Client: Which surface of this Actinomycetota DUF4267 domain-containing protein does the antibody Fv cover?

Target: MATHRQLLKTLGAWSAGSMIAGGALWSAGRTPAVRSFGRQTAAWGAVDAAIAAFGLSRPAPDTDRLRKVLLVNCLADVGYIGLGLWAWRSERFRADGAAVVVQGAFLLALDSHFAYHLTD

Starting Fv: VH: EVQLVESGGGLVKPGGSLRLSCAASGFKFEYSDLHWVRQTPEKRLEWVATIKAEDDETYFPDSVKGRFTISRDNAKNSLYLQMNSLRAEDTAVYYCARPYYSMFVMSGNALSVWGQGTTVTVSS VL: DIVMTQTPLSLSVTPGQPASISCKSSQRLLDSEGYNYLNWYLQKPGQSPQLLIYYASKRASGVPDRFSGSGSGTDFTLKISRVEAEDVGVYYCMQTLDELRTFGGGTKVEIK

Consultant: It covers both ends of the target chain and a charged helical stretch. All structures and outcomes here are computed predictions, untested by experiment. HC and LC mark the binder's heavy and light chains, each numbered sequentially; unmarked residues are the target's.

Client: What does HC Tyr100 to Asp do? In CDR-H3, the ring rests against Asp120.

Consultant: It is predicted to be harmless, without displacing the parent sequence, our best design so far. The new carboxylate sits near Asp120's like charge, apparently at little cost.

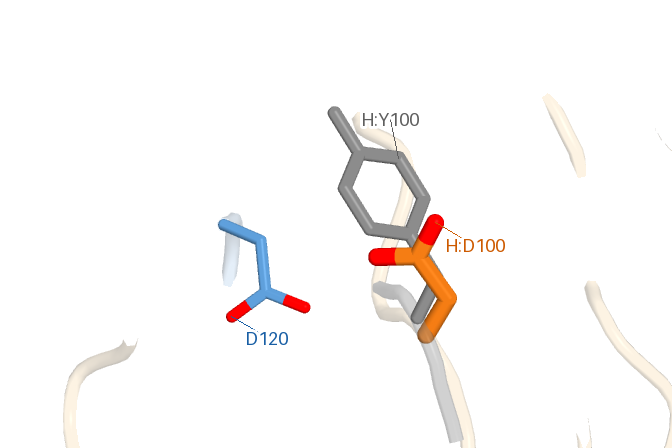
HC Tyr100 to Asp beside Asp120, with the old side chain gray, the new orange and target residues blue. In every panel, a dashed line is a polar contact in that particular model; some don't hold up in repeat predictions, and the text doesn't count them.

Client: And HC Phe104 to Met, where the ring touches Leu71?

Consultant: This mutant is less likely to bind, by the model. Methionine finds no lasting contact, suggesting that the rigid ring suits this hydrophobic spot better.

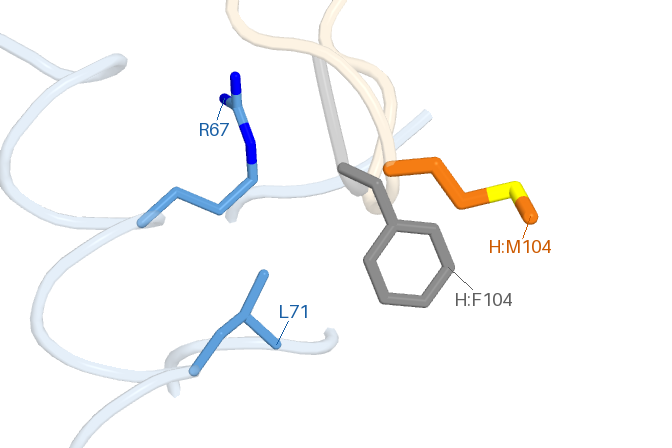
HC Phe104 to Met, with Arg67 and Leu71.

Client: What about HC Tyr101 to Arg with HC Met103 to Leu? The tyrosine contacts Thr63, Thr119 and Asp120; the methionine, Arg67, Leu71 and Thr119.

Consultant: Together they are predicted to be severely damaging. The Fv cannot be placed reliably. A positive charge near Arg67 might be responsible, but either edit could contribute.

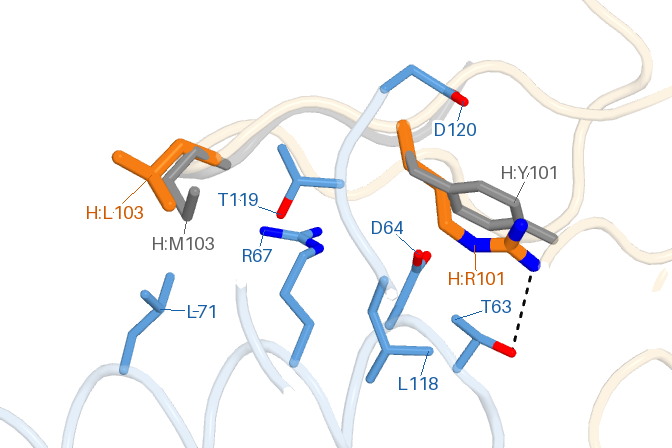
HC Tyr101 to Arg and HC Met103 to Leu, with Thr63, Arg67, Leu71 and Thr119.

Client: Suppose that same HC Tyr101 goes to Met, alongside LC Glu33 to Gln? The CDR-L1 glutamate pairs with Arg65.

Consultant: Binding is far less likely, by the model, and the arrangement is again uncertain. Losing the ring or the salt bridge could explain it.

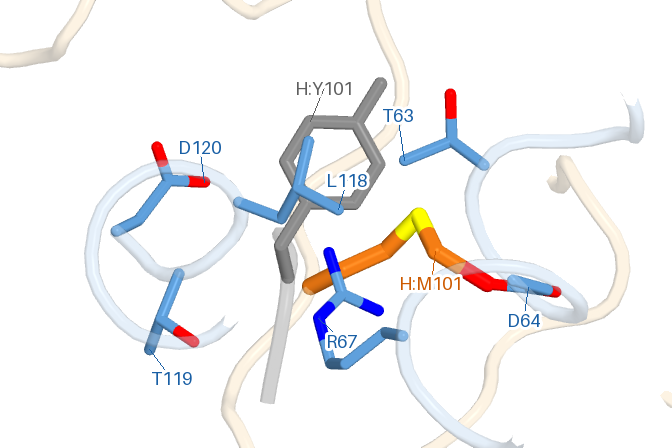
HC Tyr101 to Met, with Thr63, Thr119 and Asp120.

Client: How about HC Ser102 to Thr and HC Ser107 to Met? The former's backbone hydrogen-bonds to Arg67; the latter holds Asp64 through backbone and hydroxyl.

Consultant: The pair is predicted to be tolerated, and the parent sequence stays. Both backbone bonds survive. A new salt bridge from HC Lys52 to Asp62 may offset the lost hydroxyl.

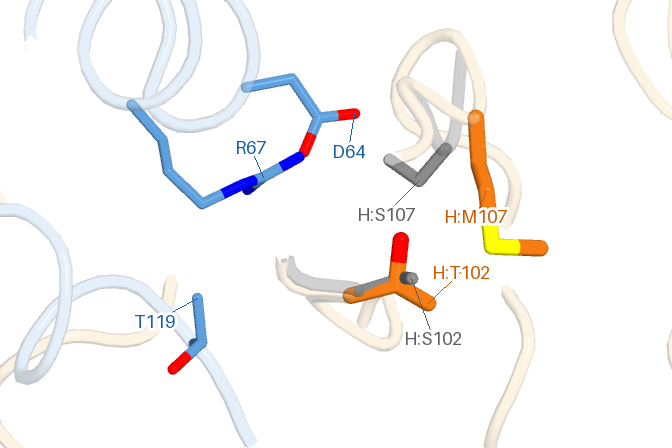
HC Ser102 to Thr and HC Ser107 to Met, with Asp64 and Arg67.

Client: And HC Ser102 to Lys with LC Tyr35 to Asp? The serine bonds to Arg67, while the tyrosine grazes Arg65 and Lys68.

Consultant: This mutant is predicted to be advantageous and becomes the parent sequence. Lysine keeps the backbone bond, aspartate only brushes Lys68, and HC Tyr31 and HC Asp33 gain hydrogen bonds to Thr63. An acid plausibly suits the basic patch, though neither edit is isolated.

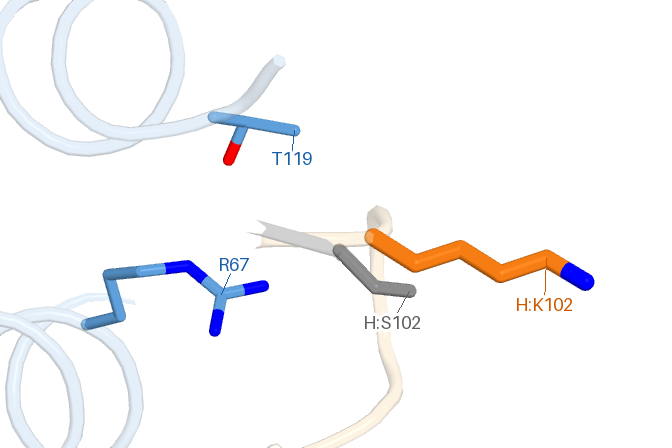
HC Ser102 to Lys, with Arg67 and Thr119.

Client: What of HC Glu54 to Asp with HC Tyr100 to Lys? The CDR-H2 glutamate bonds to the Thr3 and His4 backbones and touches Ala60 and Leu66; the tyrosine meets Asp120.

Consultant: They are predicted to be harmful. The shorter acid loses Leu66 and the Thr3 bond, and lysine scarcely reaches Asp120 despite its opposite charge. Looser packing at either site may be the cost.

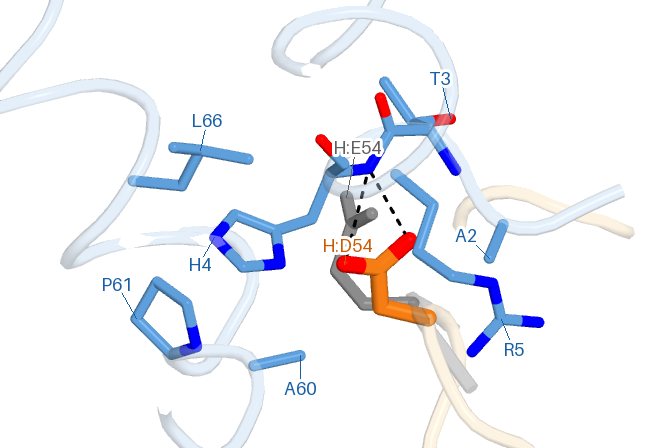
HC Glu54 to Asp, with Thr3, His4, Ala60 and Leu66.

Client: Take HC Lys28 to Trp with HC Val105 to Tyr. The CDR-H1 lysine touches His117 and bonds to the Tyr116 and Thr119 backbones; the valine's backbone bonds to Arg67.

Consultant: That combination is predicted to be very harmful. Tyrosine keeps the Arg67 bond, while tryptophan lies against Tyr116 and His117 without lysine's hydrogen bonds. Bonds to Thr63 also disappear, so the added bulk seems a poor exchange.

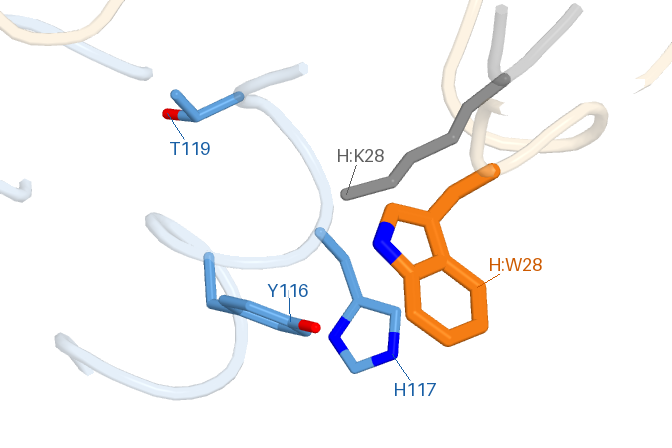
HC Lys28 to Trp, with Tyr116, His117 and Thr119.

Client: What about HC Met103 to Ile alone? Methionine now leans on Thr119.

Consultant: It is predicted to be harmless, but is not kept. Isoleucine also meets Thr119, so another hydrophobic side chain seems adequate.

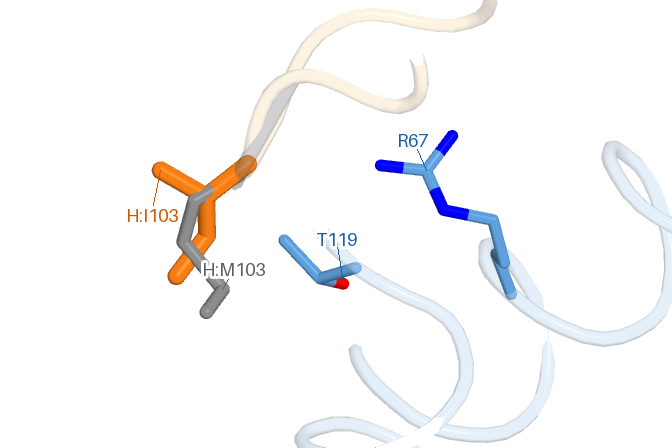
HC Met103 to Ile, with Arg67 and Thr119.

Client: And HC Tyr31 to Ser with HC Lys102 to Asp? The ring touches Thr3, His117 and Leu118; their backbones bond to Thr63 and Arg67, respectively.

Consultant: Binding is about as likely, by the model, so the parent sequence stands. The ring contacts vanish but both bonds persist, suggesting that backbone matters more here than size or charge.

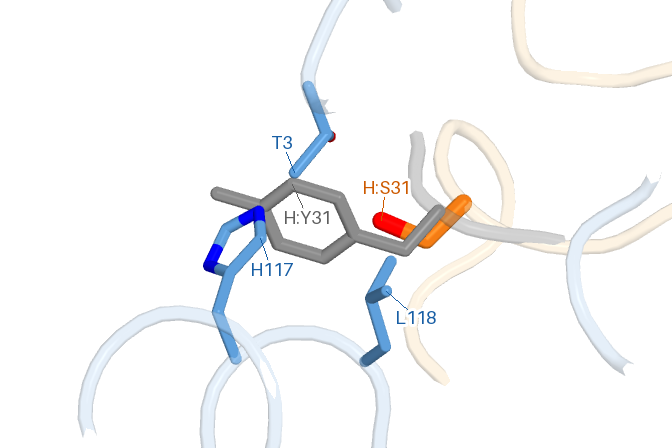
HC Tyr31 to Ser, with Thr3, His117 and Leu118.

Client: How does HC Tyr100 to Arg fare with HC Gly108 to Arg? Tyrosine contacts Asp120, and glycine's backbone bonds to Asp64.

Consultant: This is predicted to be highly damaging, with no dependable placement of the Fv. Although acids lie near both sites, there may be no room for arginine where glycine sits.

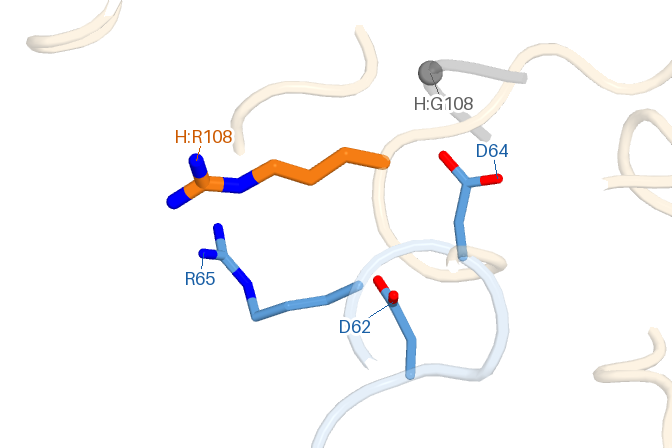
HC Gly108 to Arg, overlaid on the parent sequence's pose, with Asp62, Asp64 and Arg65.

Client: Consider HC Asp33 to Ser with HC Ser107 to Asp. The aspartate bonds to Thr63 near Asp62; the serine bonds to Asp64.

Consultant: By the model, this mutant is much less likely to bind. Its contacts are unresolved, but it could both forfeit the Thr63 bonds and repel Asp64.

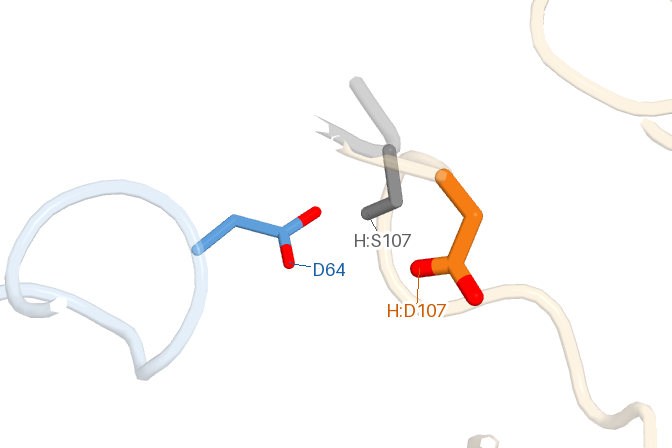
HC Ser107 to Asp, with Asp64.

Client: What about HC Tyr31 to Gln with HC Ala53 to Arg? Tyrosine contacts Thr3, Thr63, His117 and Leu118; alanine skims Met1 and Thr63.

Consultant: The pair is predicted to be damaging. Glutamine retains only Leu118. Arginine bonds to Pro61 and Thr63, while HC Asp33 loses its Thr63 bonds. Since the ring was dispensable earlier, competition from arginine is a plausible cause.

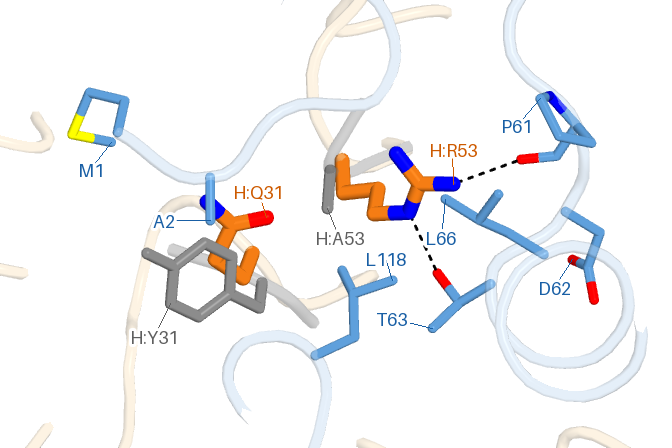
HC Tyr31 to Gln and HC Ala53 to Arg, with Pro61, Thr63 and Leu118.

Client: And HC Tyr101 to Asp with HC Lys102 to Gln? The ring lies against Thr63, Arg67 and Asp120; lysine's backbone bonds to Arg67.

Consultant: It is predicted to be very harmful, leaving no trustworthy arrangement. HC position 102 accepts varied residues, so suspicion falls on replacing the ring with an acid beside Asp120.

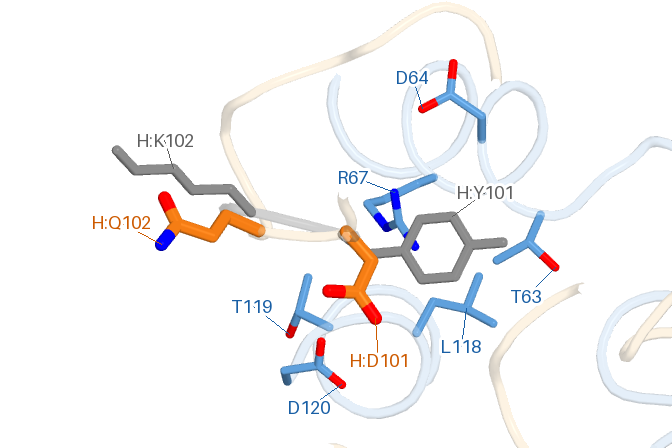
HC Tyr101 to Asp and HC Lys102 to Gln, with Thr63, Arg67 and Asp120.

Client: What does LC Glu33 to Gln do alone? The glutamate now forms a salt bridge with Lys68.

Consultant: The edit is predicted to be helpful and joins the parent sequence. Glutamine hydrogen-bonds to Lys68 while LC Asp35 takes over the salt bridge, perhaps with less crowding of acids. This points to the HC tyrosine's loss in the earlier pairing, although the background differs.

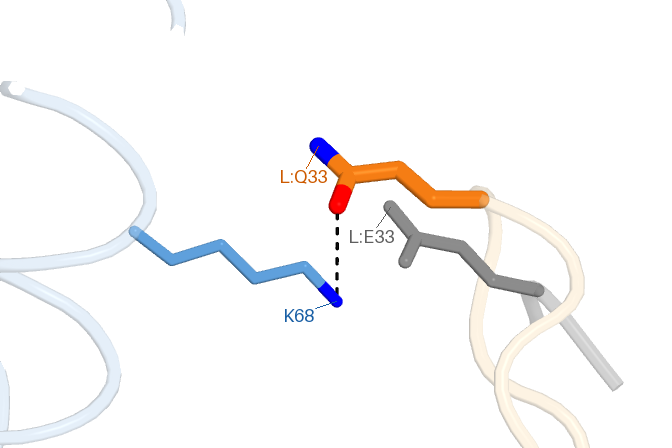
LC Glu33 to Gln, with Lys68.

Client: How about HC Met106 to Glu with LC Asp35 to Tyr? Methionine lies along Arg67 and Lys68, and aspartate pairs with Lys68.

Consultant: Binding becomes far less likely, by the model. Glutamate touches Asp64 and bridges to Lys68, which tyrosine hardly reaches. The new bridge apparently cannot replace the old one plus methionine's packing.

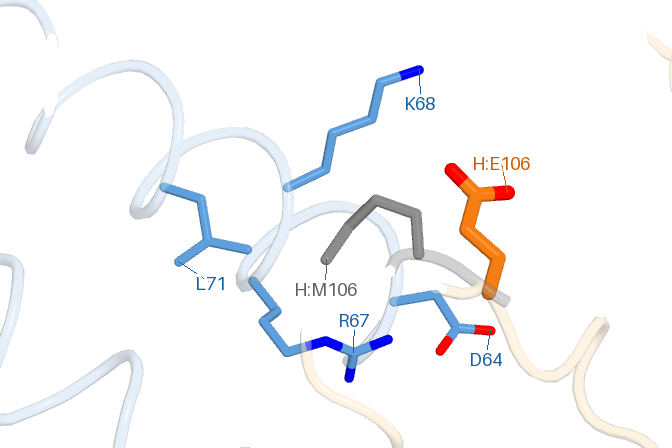
HC Met106 to Glu, with Asp64, Arg67 and Lys68.

Client: And HC Tyr100 to Asn, at the Asp120 contact?

Consultant: It is predicted to be harmful. Asparagine makes little contact with Asp120, but aspartate was tolerated here in the starting design, so the contacts do not fully explain this.

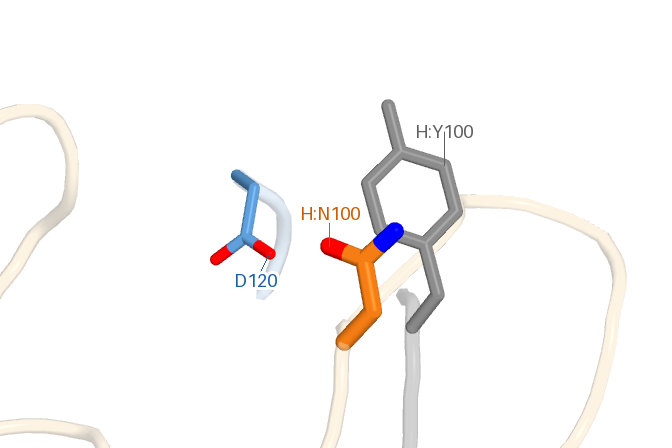
HC Tyr100 to Asn, with Asp120.

Client: Which design comes out best?

Consultant: The one carrying HC Ser102 to Lys, LC Tyr35 to Asp and LC Glu33 to Gln. By the model, it is far more likely to bind than the start, and its interface is confidently predicted.

Its sequence: VH: EVQLVESGGGLVKPGGSLRLSCAASGFKFEYSDLHWVRQTPEKRLEWVATIKAEDDETYFPDSVKGRFTISRDNAKNSLYLQMNSLRAEDTAVYYCARPYYKMFVMSGNALSVWGQGTTVTVSS VL: DIVMTQTPLSLSVTPGQPASISCKSSQRLLDSQGDNYLNWYLQKPGQSPQLLIYYASKRASGVPDRFSGSGSGTDFTLKISRVEAEDVGVYYCMQTLDELRTFGGGTKVEIK

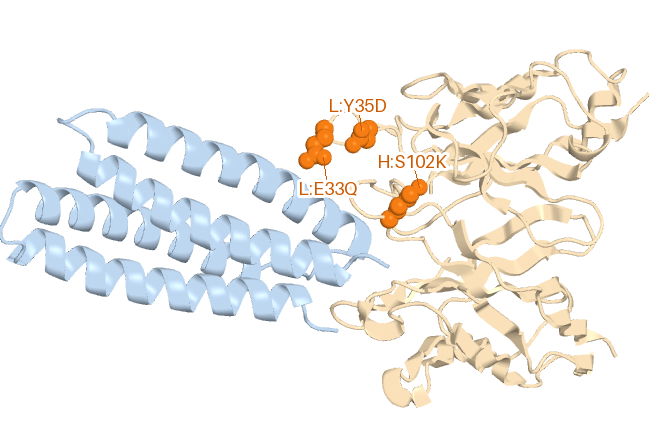
The final complex, with the target pale blue, the binder pale orange and the changed side chains as orange spheres.

Client: What does this target want from a binder?

Consultant: The predictions favor a CDR-H3 whose backbone bonds to Asp64, Arg67 and Asp120. They favor aromatic rings at HC 101 and 104, hydrophobic residues at HC 103 and 106, and glycine at HC 108, while HC 102 is permissive. Around that loop, they favor hydrogen bonds from HC Lys28, HC Asp33 and HC Glu54, and a neutral LC Gln33 joining LC Asp31 and LC Asp35 around Lys68.

Much of this is inferred from paired edits. With that caution, the predictions argue against acids beside Asp64, bulk at HC 28, 53 or 108, and adding a charge merely because its opposite lies nearby.